# Mutating a minibinder against a response regulator receiver domain

The starting design is a helical minibinder of 77 residues that rests its first and fourth helices against the target, a response regulator receiver domain-containing protein from Micrococcales.

Target: MQMESTERRVAVIIEDDADIRHLLESVLTGAGFHVVATGNGLDGIAAVRTHDPLLTTLDVSMPGIDGLETARRIREFSPTHLVMISARTSEGDALRGLEAGADEYLTKPFRPRELRARIEAALRNPRAARSTL

Starting design: GKEELMQAIIQSIIALDDDGEENARRFKELMAYIEKEYPKYYKQIKKQVKKEGLENYDAKNPTQLQLVMLAMVRVLN

The predicted pose of the binder on its target:
Amino acid sequence: MQMESTERRVAVIIEDDADIRHLLESVLTGAGFHVVATGNGLDGIAAVRTHDPLLTTLDVSMPGIDGLETARRIREFSPTHLVMISARTSEGDALRGLEAGADEYLTKPFRPRELRARIEAALRNPRAARSTL
Amino acid sequence: GKEELMQAIIQSIIALDDDGEENARRFKELMAYIEKEYPKYYKQIKKQVKKEGLENYDAKNPTQLQLVMLAMVRVLN
Repeated sequence: MQMESTERRVAVIIEDDADIRHLLESVLTGAGFHVVATGNGLDGIAAVRTHDPLLTTLDVSMPGIDGLETARRIREFSPTHLVMISARTSEGDALRGLEAGADEYLTKPFRPRELRARIEAALRNPRAARSTL
Repeated sequence: GKEELMQAIIQSIIALDDDGEENARRFKELMAYIEKEYPKYYKQIKKQVKKEGLENYDAKNPTQLQLVMLAMVRVLN
């Protein structure tokens, strides 16, 4: 019997901009994920809870609850590999994202090849499989 | 149709690499295809690219091309 969690590669997208959401869906589907896309932080948190994704992408500039708070709330219950995507480029902004629980921080505009490479690296040693999680 | 065109544009974004000359060649081919097969969207795309301040993009610059192609996707959303 297949182990359901290791055979099901679920990714959650948390992104309010439809064109970026379409791009992310295509990148993640091409990387072999079953994709659940959401348009706001609260729906995103619910999706992470429901689907237990291996990977989550999170746009920090969404309206409603901010992306740092969204990350903190996800980390209360999920070891998902969390990639923050942000228009903010400062080292301080990146550090705040990592402190909130992100595993990676990408700036906009991001290159899809760069995102794919980071995802592939993360899959070699996912947070959920680490003994320290 | 509209969704096939959107996916073609998205795949072109994903295909961008560091070879600016090849990126520019592929983009020229995409735009020629759109002009021929989707002339109404072609006109809307030109308007949207101008509206976003992107009409003077450098086709050898993959970051600028990505921004242009995302503007094209916005026309189709």

On binder helix 1, Met6, Ile10, Ile13 and Ile14 cover a patch formed by target His22, Leu23, Ser26, Val27 and Pro112, and Gln11 hydrogen-bonds to target Ser26. In the following loop, binder Leu16 and Asp17 meet target Arg113, while Asp18 forms a salt bridge with target Arg111.

On binder helix 4, Gln66 hydrogen-bonds to the backbone of target Phe110, and Leu70 lies against target Ile20. Binder Val73 and Arg74 both touch target Asp19, the arginine forming a salt bridge. The binder's last residue, Asn77, hydrogen-bonds to target His22.

All structures and outcomes here are computed, and none has been checked by experiment. Each trial mutates the incumbent, meaning the best binder so far, and is ranked against it.

## Trial 1: Glu35→Lys

Glu35→Lys leaves the ranking about level and is not kept. This position on binder helix 2 makes no lasting contact with the target as either residue, which probably explains why a charge reversal matters so little.

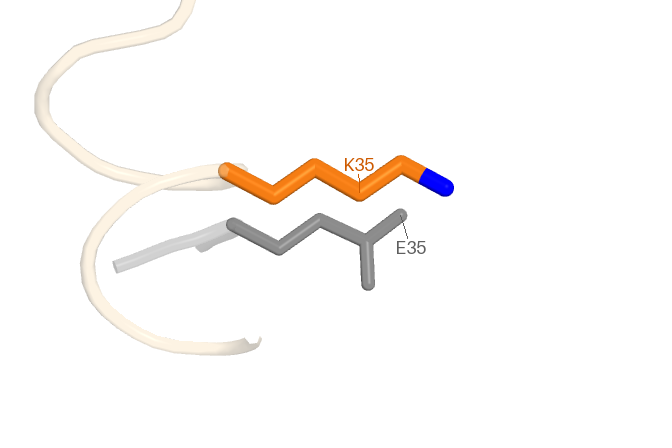
Glu35→Lys, with the old side chain gray and the new one orange; target residues, blue in close-ups, are too distant to appear. Only one of the repeated predictions is pictured each time, with dashes for its possible hydrogen bonds; the discussion ignores those that don't recur across predictions.

## Trial 2: Ala15→Ser/Asp17→Pro

The predicted effect of this pair is negative, so the incumbent stays. Binder Ala15, ending helix 1, grazes target Arg113, and loop residue Asp17 leans on the same arginine. The variant cannot be placed reliably on the target. Proline removes a complementary charge and restricts the backbone, which may disturb the loop, although the serine could also contribute.

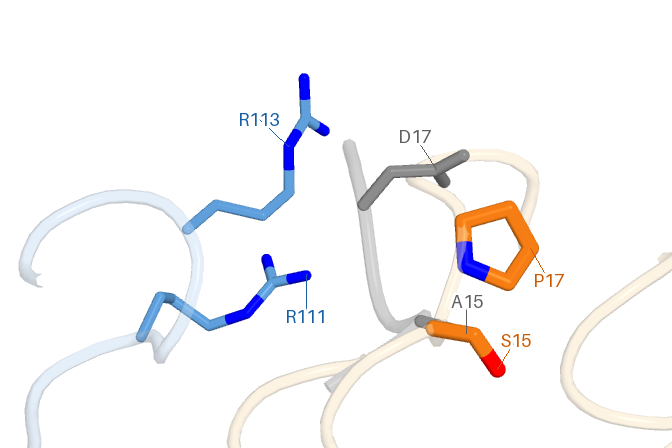
Ala15→Ser/Asp17→Pro beside target Arg111 and Arg113.

## Trial 3: Gln66→Glu/Asn77→Glu

With these two glutamates, the design ranks far lower and is dropped. The original amides hydrogen-bond to the target's Phe110 backbone and His22, respectively, whereas the variant has no dependable binding geometry. Glutamate cannot normally donate a side-chain hydrogen bond, and at position 77 it might also be repelled by target Asp19.

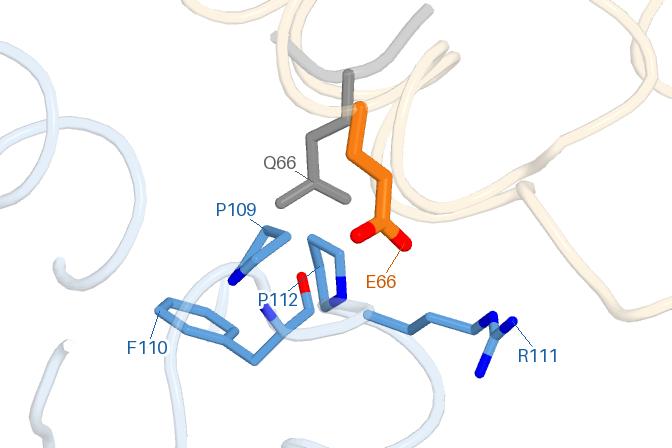
Gln66→Glu with target Pro109, Phe110, Arg111 and Pro112.

## Trial 4: Thr63→Ala/Asn77→Leu

Thr63→Ala/Asn77→Leu ranks far higher and becomes the incumbent. Position 63, on binder helix 4, only brushes target Pro109 before and after. Position 77 trades its hydrogen bond for packing against target Ala18, Asp19 and His22. A nonpolar side chain covering this surface may be worth more than an exposed hydrogen bond that competes with water. The contacts point to the leucine, but the gain belongs to the pair.

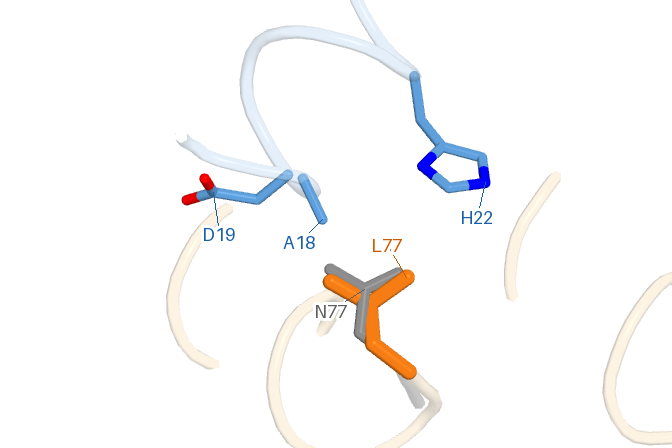
Asn77→Leu beside target Ala18, Asp19 and His22.

## Trial 5: Ile10→Gln/Asp17→Asn/Leu70→Ile

This combination has a strongly negative predicted effect and is discarded. In the incumbent, Ile10 sits against target His22 and Leu23, Asp17 now forms a salt bridge with target Arg113, and Leu70 contacts target Asp19 and Ile20. No trustworthy arrangement emerges for the variant. Added polarity in a hydrophobic patch, a lost charge and altered branching are all possible causes.

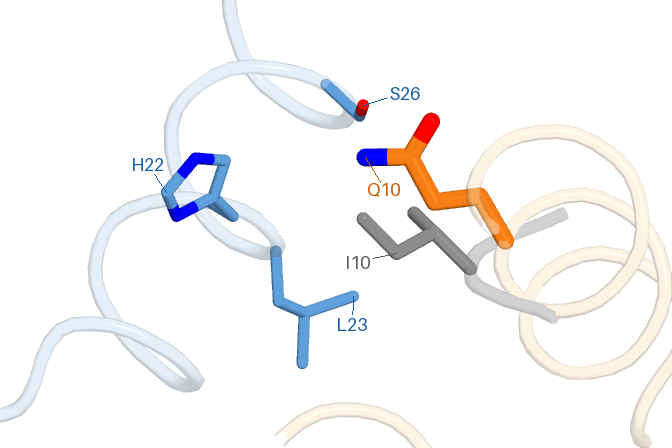
Ile10→Gln, overlaid on the earlier design's pose, with target His22, Leu23 and Ser26.

## Trial 6: Gln7→Arg/Asp18→Glu

The Gln7→Arg/Asp18→Glu variant ranks much lower, leaving the incumbent in place. Gln7, on binder helix 1, has only a glancing contact with target Ser26, while Asp18 pairs with target Arg111. The new contacts are uncertain because the variant's placement is unresolved. Glutamate keeps the charge and arginine adds bulk and a positive charge, but this trial cannot separate their effects.

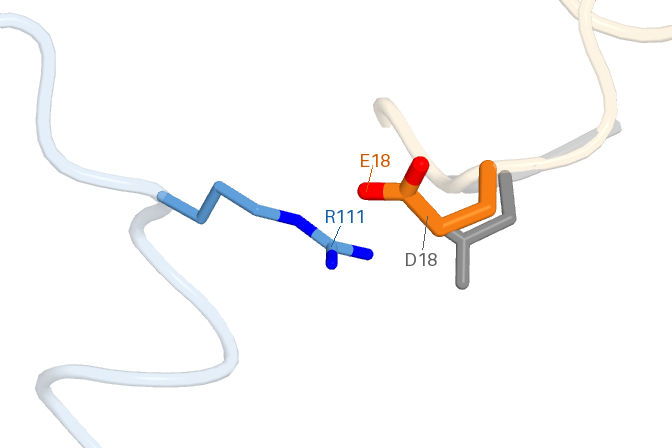
Asp18→Glu near target Arg111, with the variant superposed on the earlier pose.

## Trial 7: Ala15→Ile/Leu70→Met

Here the predicted effect is large and negative, and neither mutation is kept. Binder position 15 loses the backbone hydrogen bond it makes to target Arg113 in the incumbent. Met70 touches target Asp19 and Ile20 as leucine does, and binder Gln7 even gains a hydrogen bond to target Ser26. A branched isoleucine may disturb the helix end, but the contacts do not explain so large a drop.

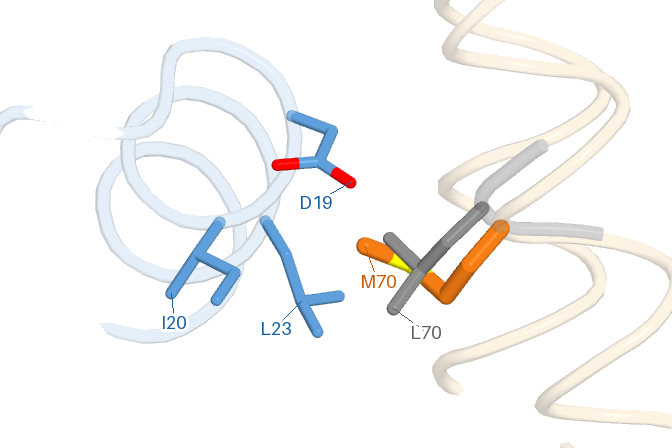
Leu70→Met among target Asp19, Ile20 and Leu23.

## Trial 8: Val73→Tyr

Val73→Tyr ranks higher and is carried forward. Valine, on binder helix 4, reaches only target Asp19. Tyrosine keeps that contact and adds both packing and a hydrogen bond with target His22, while binder Met6 and Ile10 lose their contacts with that histidine. A long aromatic side chain with a polar tip appears to suit this partly polar site well enough to outweigh those losses.

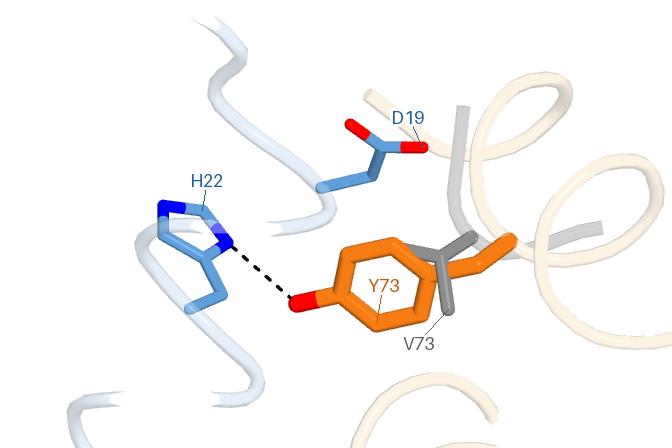
Val73→Tyr with target Asp19 and His22.

## Trial 9: Gln66→Met/Arg74→His/Leu77→Tyr

These mutations together rank far below the incumbent, which stands. Beforehand, binder Gln66 bonds to the target's Phe110 backbone, Arg74 pairs with target Asp19, and Leu77 covers target Ala18 and Asp19. Afterward, no convincing complex is predicted. Methionine lacks the amide, histidine is shorter than arginine and mostly neutral, and tyrosine needs more room than leucine, so any of them could be responsible.

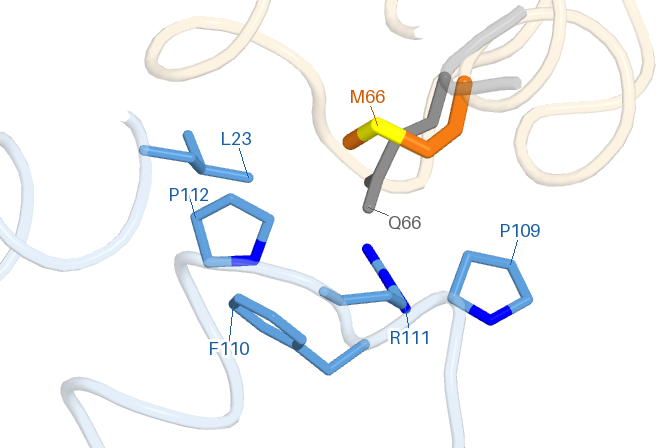
Gln66→Met, laid onto the earlier pose, with target Leu23, Pro109, Phe110, Arg111 and Pro112.

## Trial 10: Asp18→Glu/Leu67→Pro/Leu77→Ala

The predicted effect is strongly negative, and the variant is set aside. Its position on the target is uncertain. Binder Leu67 has no persistent target contact, but proline there could distort helix 4. Alanine also removes most of the side chain that covers target Ala18 and Asp19, and glutamate lengthens the partner of target Arg111.

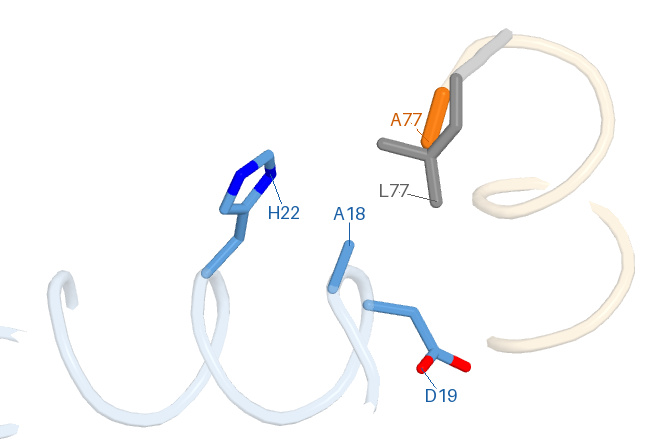
Leu77→Ala, superposed on the earlier pose, beside target Ala18, Asp19 and His22.

## Trial 11: Ile10→Ala/Gln11→Ser

Shortening these two side chains sends the design far lower in the ranking, so the incumbent holds. On binder helix 1, Ile10 rests on target Leu23 and Gln11 hydrogen-bonds to target Ser26. The variant finds no well-defined fit, perhaps because the smaller residues cannot reach those partners.

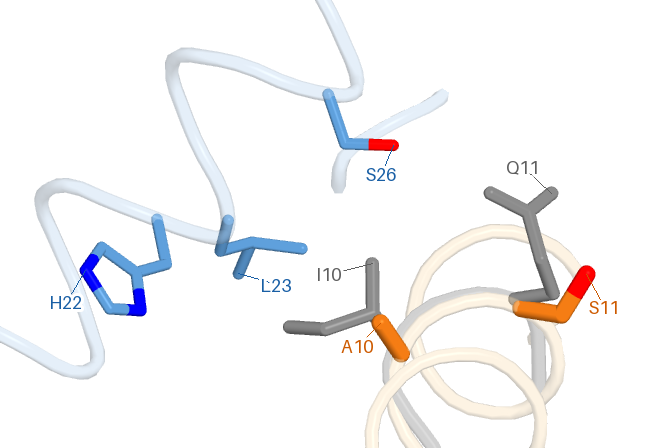
Ile10→Ala/Gln11→Ser, overlaid on the earlier pose, with target His22, Leu23 and Ser26.

## Trial 12: Gly1→Ser/Ile10→Leu/Pro62→Ala

The predicted effect is positive, and all three mutations enter the incumbent. Binder Leu10 contacts target His22 as well as Leu23, where isoleucine reaches only the latter. Leucine branches farther from the backbone, which may fit this patch better. Position 1, at the binder's tip, and position 62, in helix 4, make no stable target contact before or after. They could still affect the fold, so leucine cannot take sole credit.

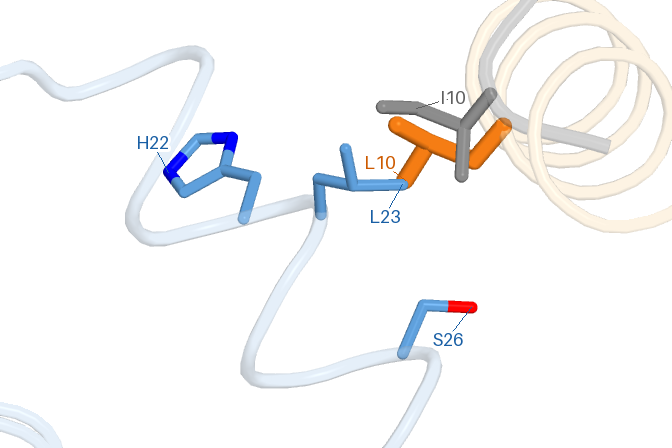
Ile10→Leu beside target His22, Leu23 and Ser26.

## Trial 13: Leu10→Ile/Ser12→Gly/Tyr73→Leu

This variant ranks far lower and is not retained. Binder Leu10 and Tyr73 both engage target His22, and with both replaced the complex cannot be modelled with confidence. Ser12 has no regular target partner, but glycine may loosen helix 1. Isoleucine at position 10 supports an interface in earlier incumbents, so that reversal is unlikely to be the whole cause.

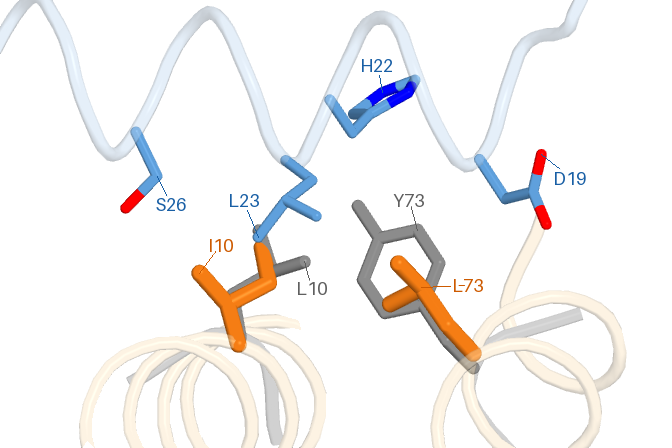
Leu10→Ile/Tyr73→Leu with target Asp19, His22, Leu23 and Ser26.

## Trial 14: Asp18→Glu

On its own, Asp18→Glu is roughly neutral, and the incumbent keeps aspartate. Either acid forms the salt bridge with target Arg111, so the binder loop seems to accommodate the extra length. This suggests that the accompanying mutations drive the losses in trials 6 and 10, although those start from different incumbents.

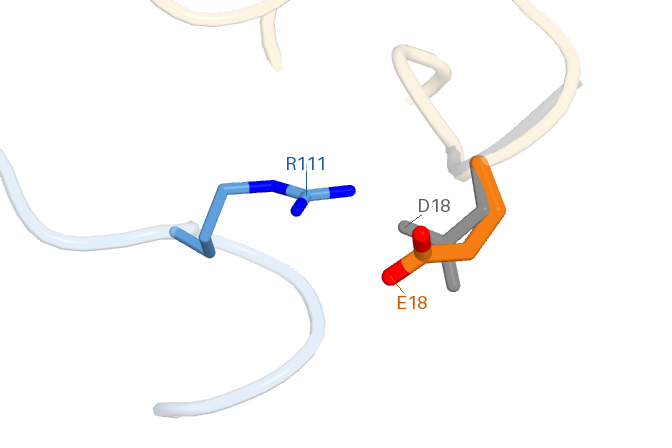
Asp18→Glu next to target Arg111.

## Trial 15: Ile14→Lys/Asp18→Tyr/Arg74→Tyr

A large negative predicted effect follows, and the incumbent is unchanged. Binder Ile14 nestles among target Leu23, Ser26, Val27 and Pro112, a mostly nonpolar site where lysine's charge would probably be costly. The tyrosines remove the charges that pair with target Arg111 and Asp19. With no reliable placement for the variant, the loss cannot be divided among them.

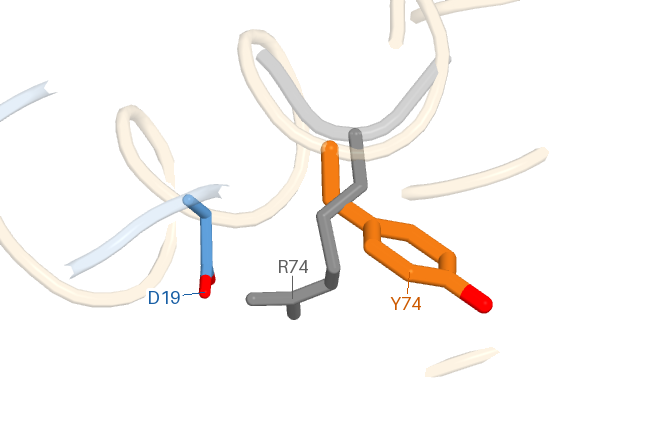
Arg74→Tyr near target Asp19, with the variant laid onto the earlier pose.

## Trial 16: Leu10→Phe/Leu16→Phe/Leu70→Val

Replacing these leucines gives a design that ranks much lower and is dropped. In the incumbent, Leu10 meets target His22 and Leu23, Leu16 skims target Arg111 and Arg113, and Leu70 covers target Asp19 and Ile20. How the variant would sit is unclear. The phenylalanines may crowd their surroundings, while the shorter valine may leave a gap.

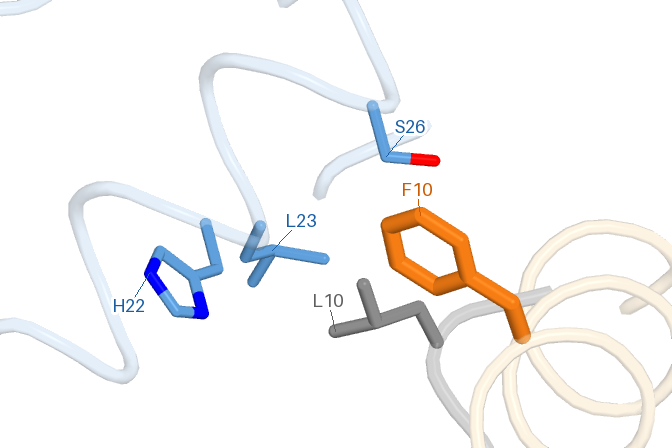
Leu10→Phe, overlaid on the earlier pose, with target His22, Leu23 and Ser26.

## Trial 17: Tyr73→Leu

Tyr73→Leu alone ranks far lower, so tyrosine stays. Leucine still touches target Asp19 but loses both the packing and the hydrogen bond with target His22. Valine and leucine each miss that histidine and rank below tyrosine, which suggests that reaching it is what matters here. The same loss could account for much of trial 13.

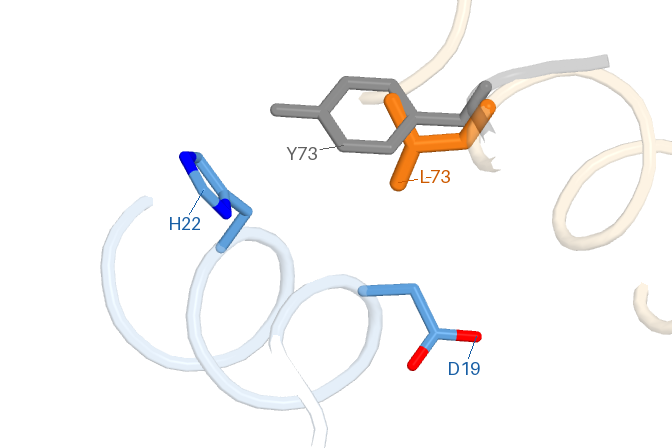
Tyr73→Leu beside target Asp19 and His22.

## The final design and what the target wants

The best design is the incumbent from trial 12, which ranks far higher than the start and has a confidently predicted interface. It carries Gly1→Ser/Ile10→Leu/Pro62→Ala/Thr63→Ala/Val73→Tyr/Asn77→Leu.

Final design: SKEELMQAILQSIIALDDDGEENARRFKELMAYIEKEYPKYYKQIKKQVKKEGLENYDAKNAAQLQLVMLAMYRVLL

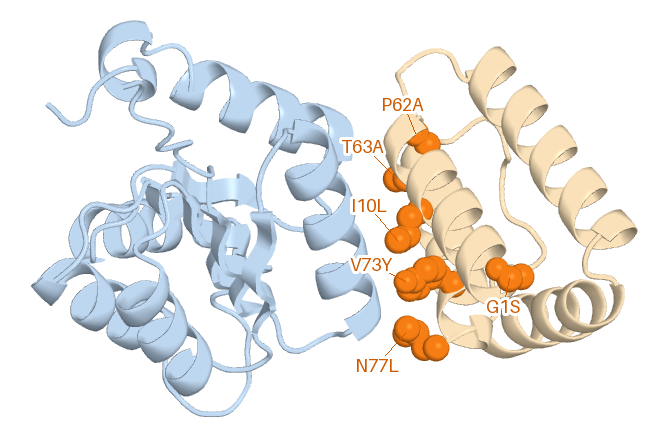
The final complex, with the target pale blue, the binder pale orange and side chains that differ from the start as orange spheres.

The predictions favor an aliphatic face on binder helix 1, with Leu10, Ile13 and Ile14 gathered around target Leu23. Along helix 4 and the terminus, they favor Leu70 against target Asp19 and Ile20, Leu77 over target Ala18 and Asp19, and Tyr73 offering a ring and a hydrogen bond to target His22. The tyrosine has the clearest support, since single mutations isolate it.

The favored design also keeps complementary polar groups: either acid at binder position 18 for target Arg111, Asp17 beside target Arg113, and Arg74 for target Asp19. Binder Gln11 and Gln66 supply amides for target Ser26 and the Phe110 backbone, respectively.

The predictions disfavor an aliphatic replacement for binder Tyr73. They also disfavor combinations that put polar residues on the hydrophobic face, shrink or enlarge position 10, replace Leu70, remove the charged or amide partners, or introduce proline or glycine near the interface. Those warnings come from grouped mutations, so each is less certain on its own.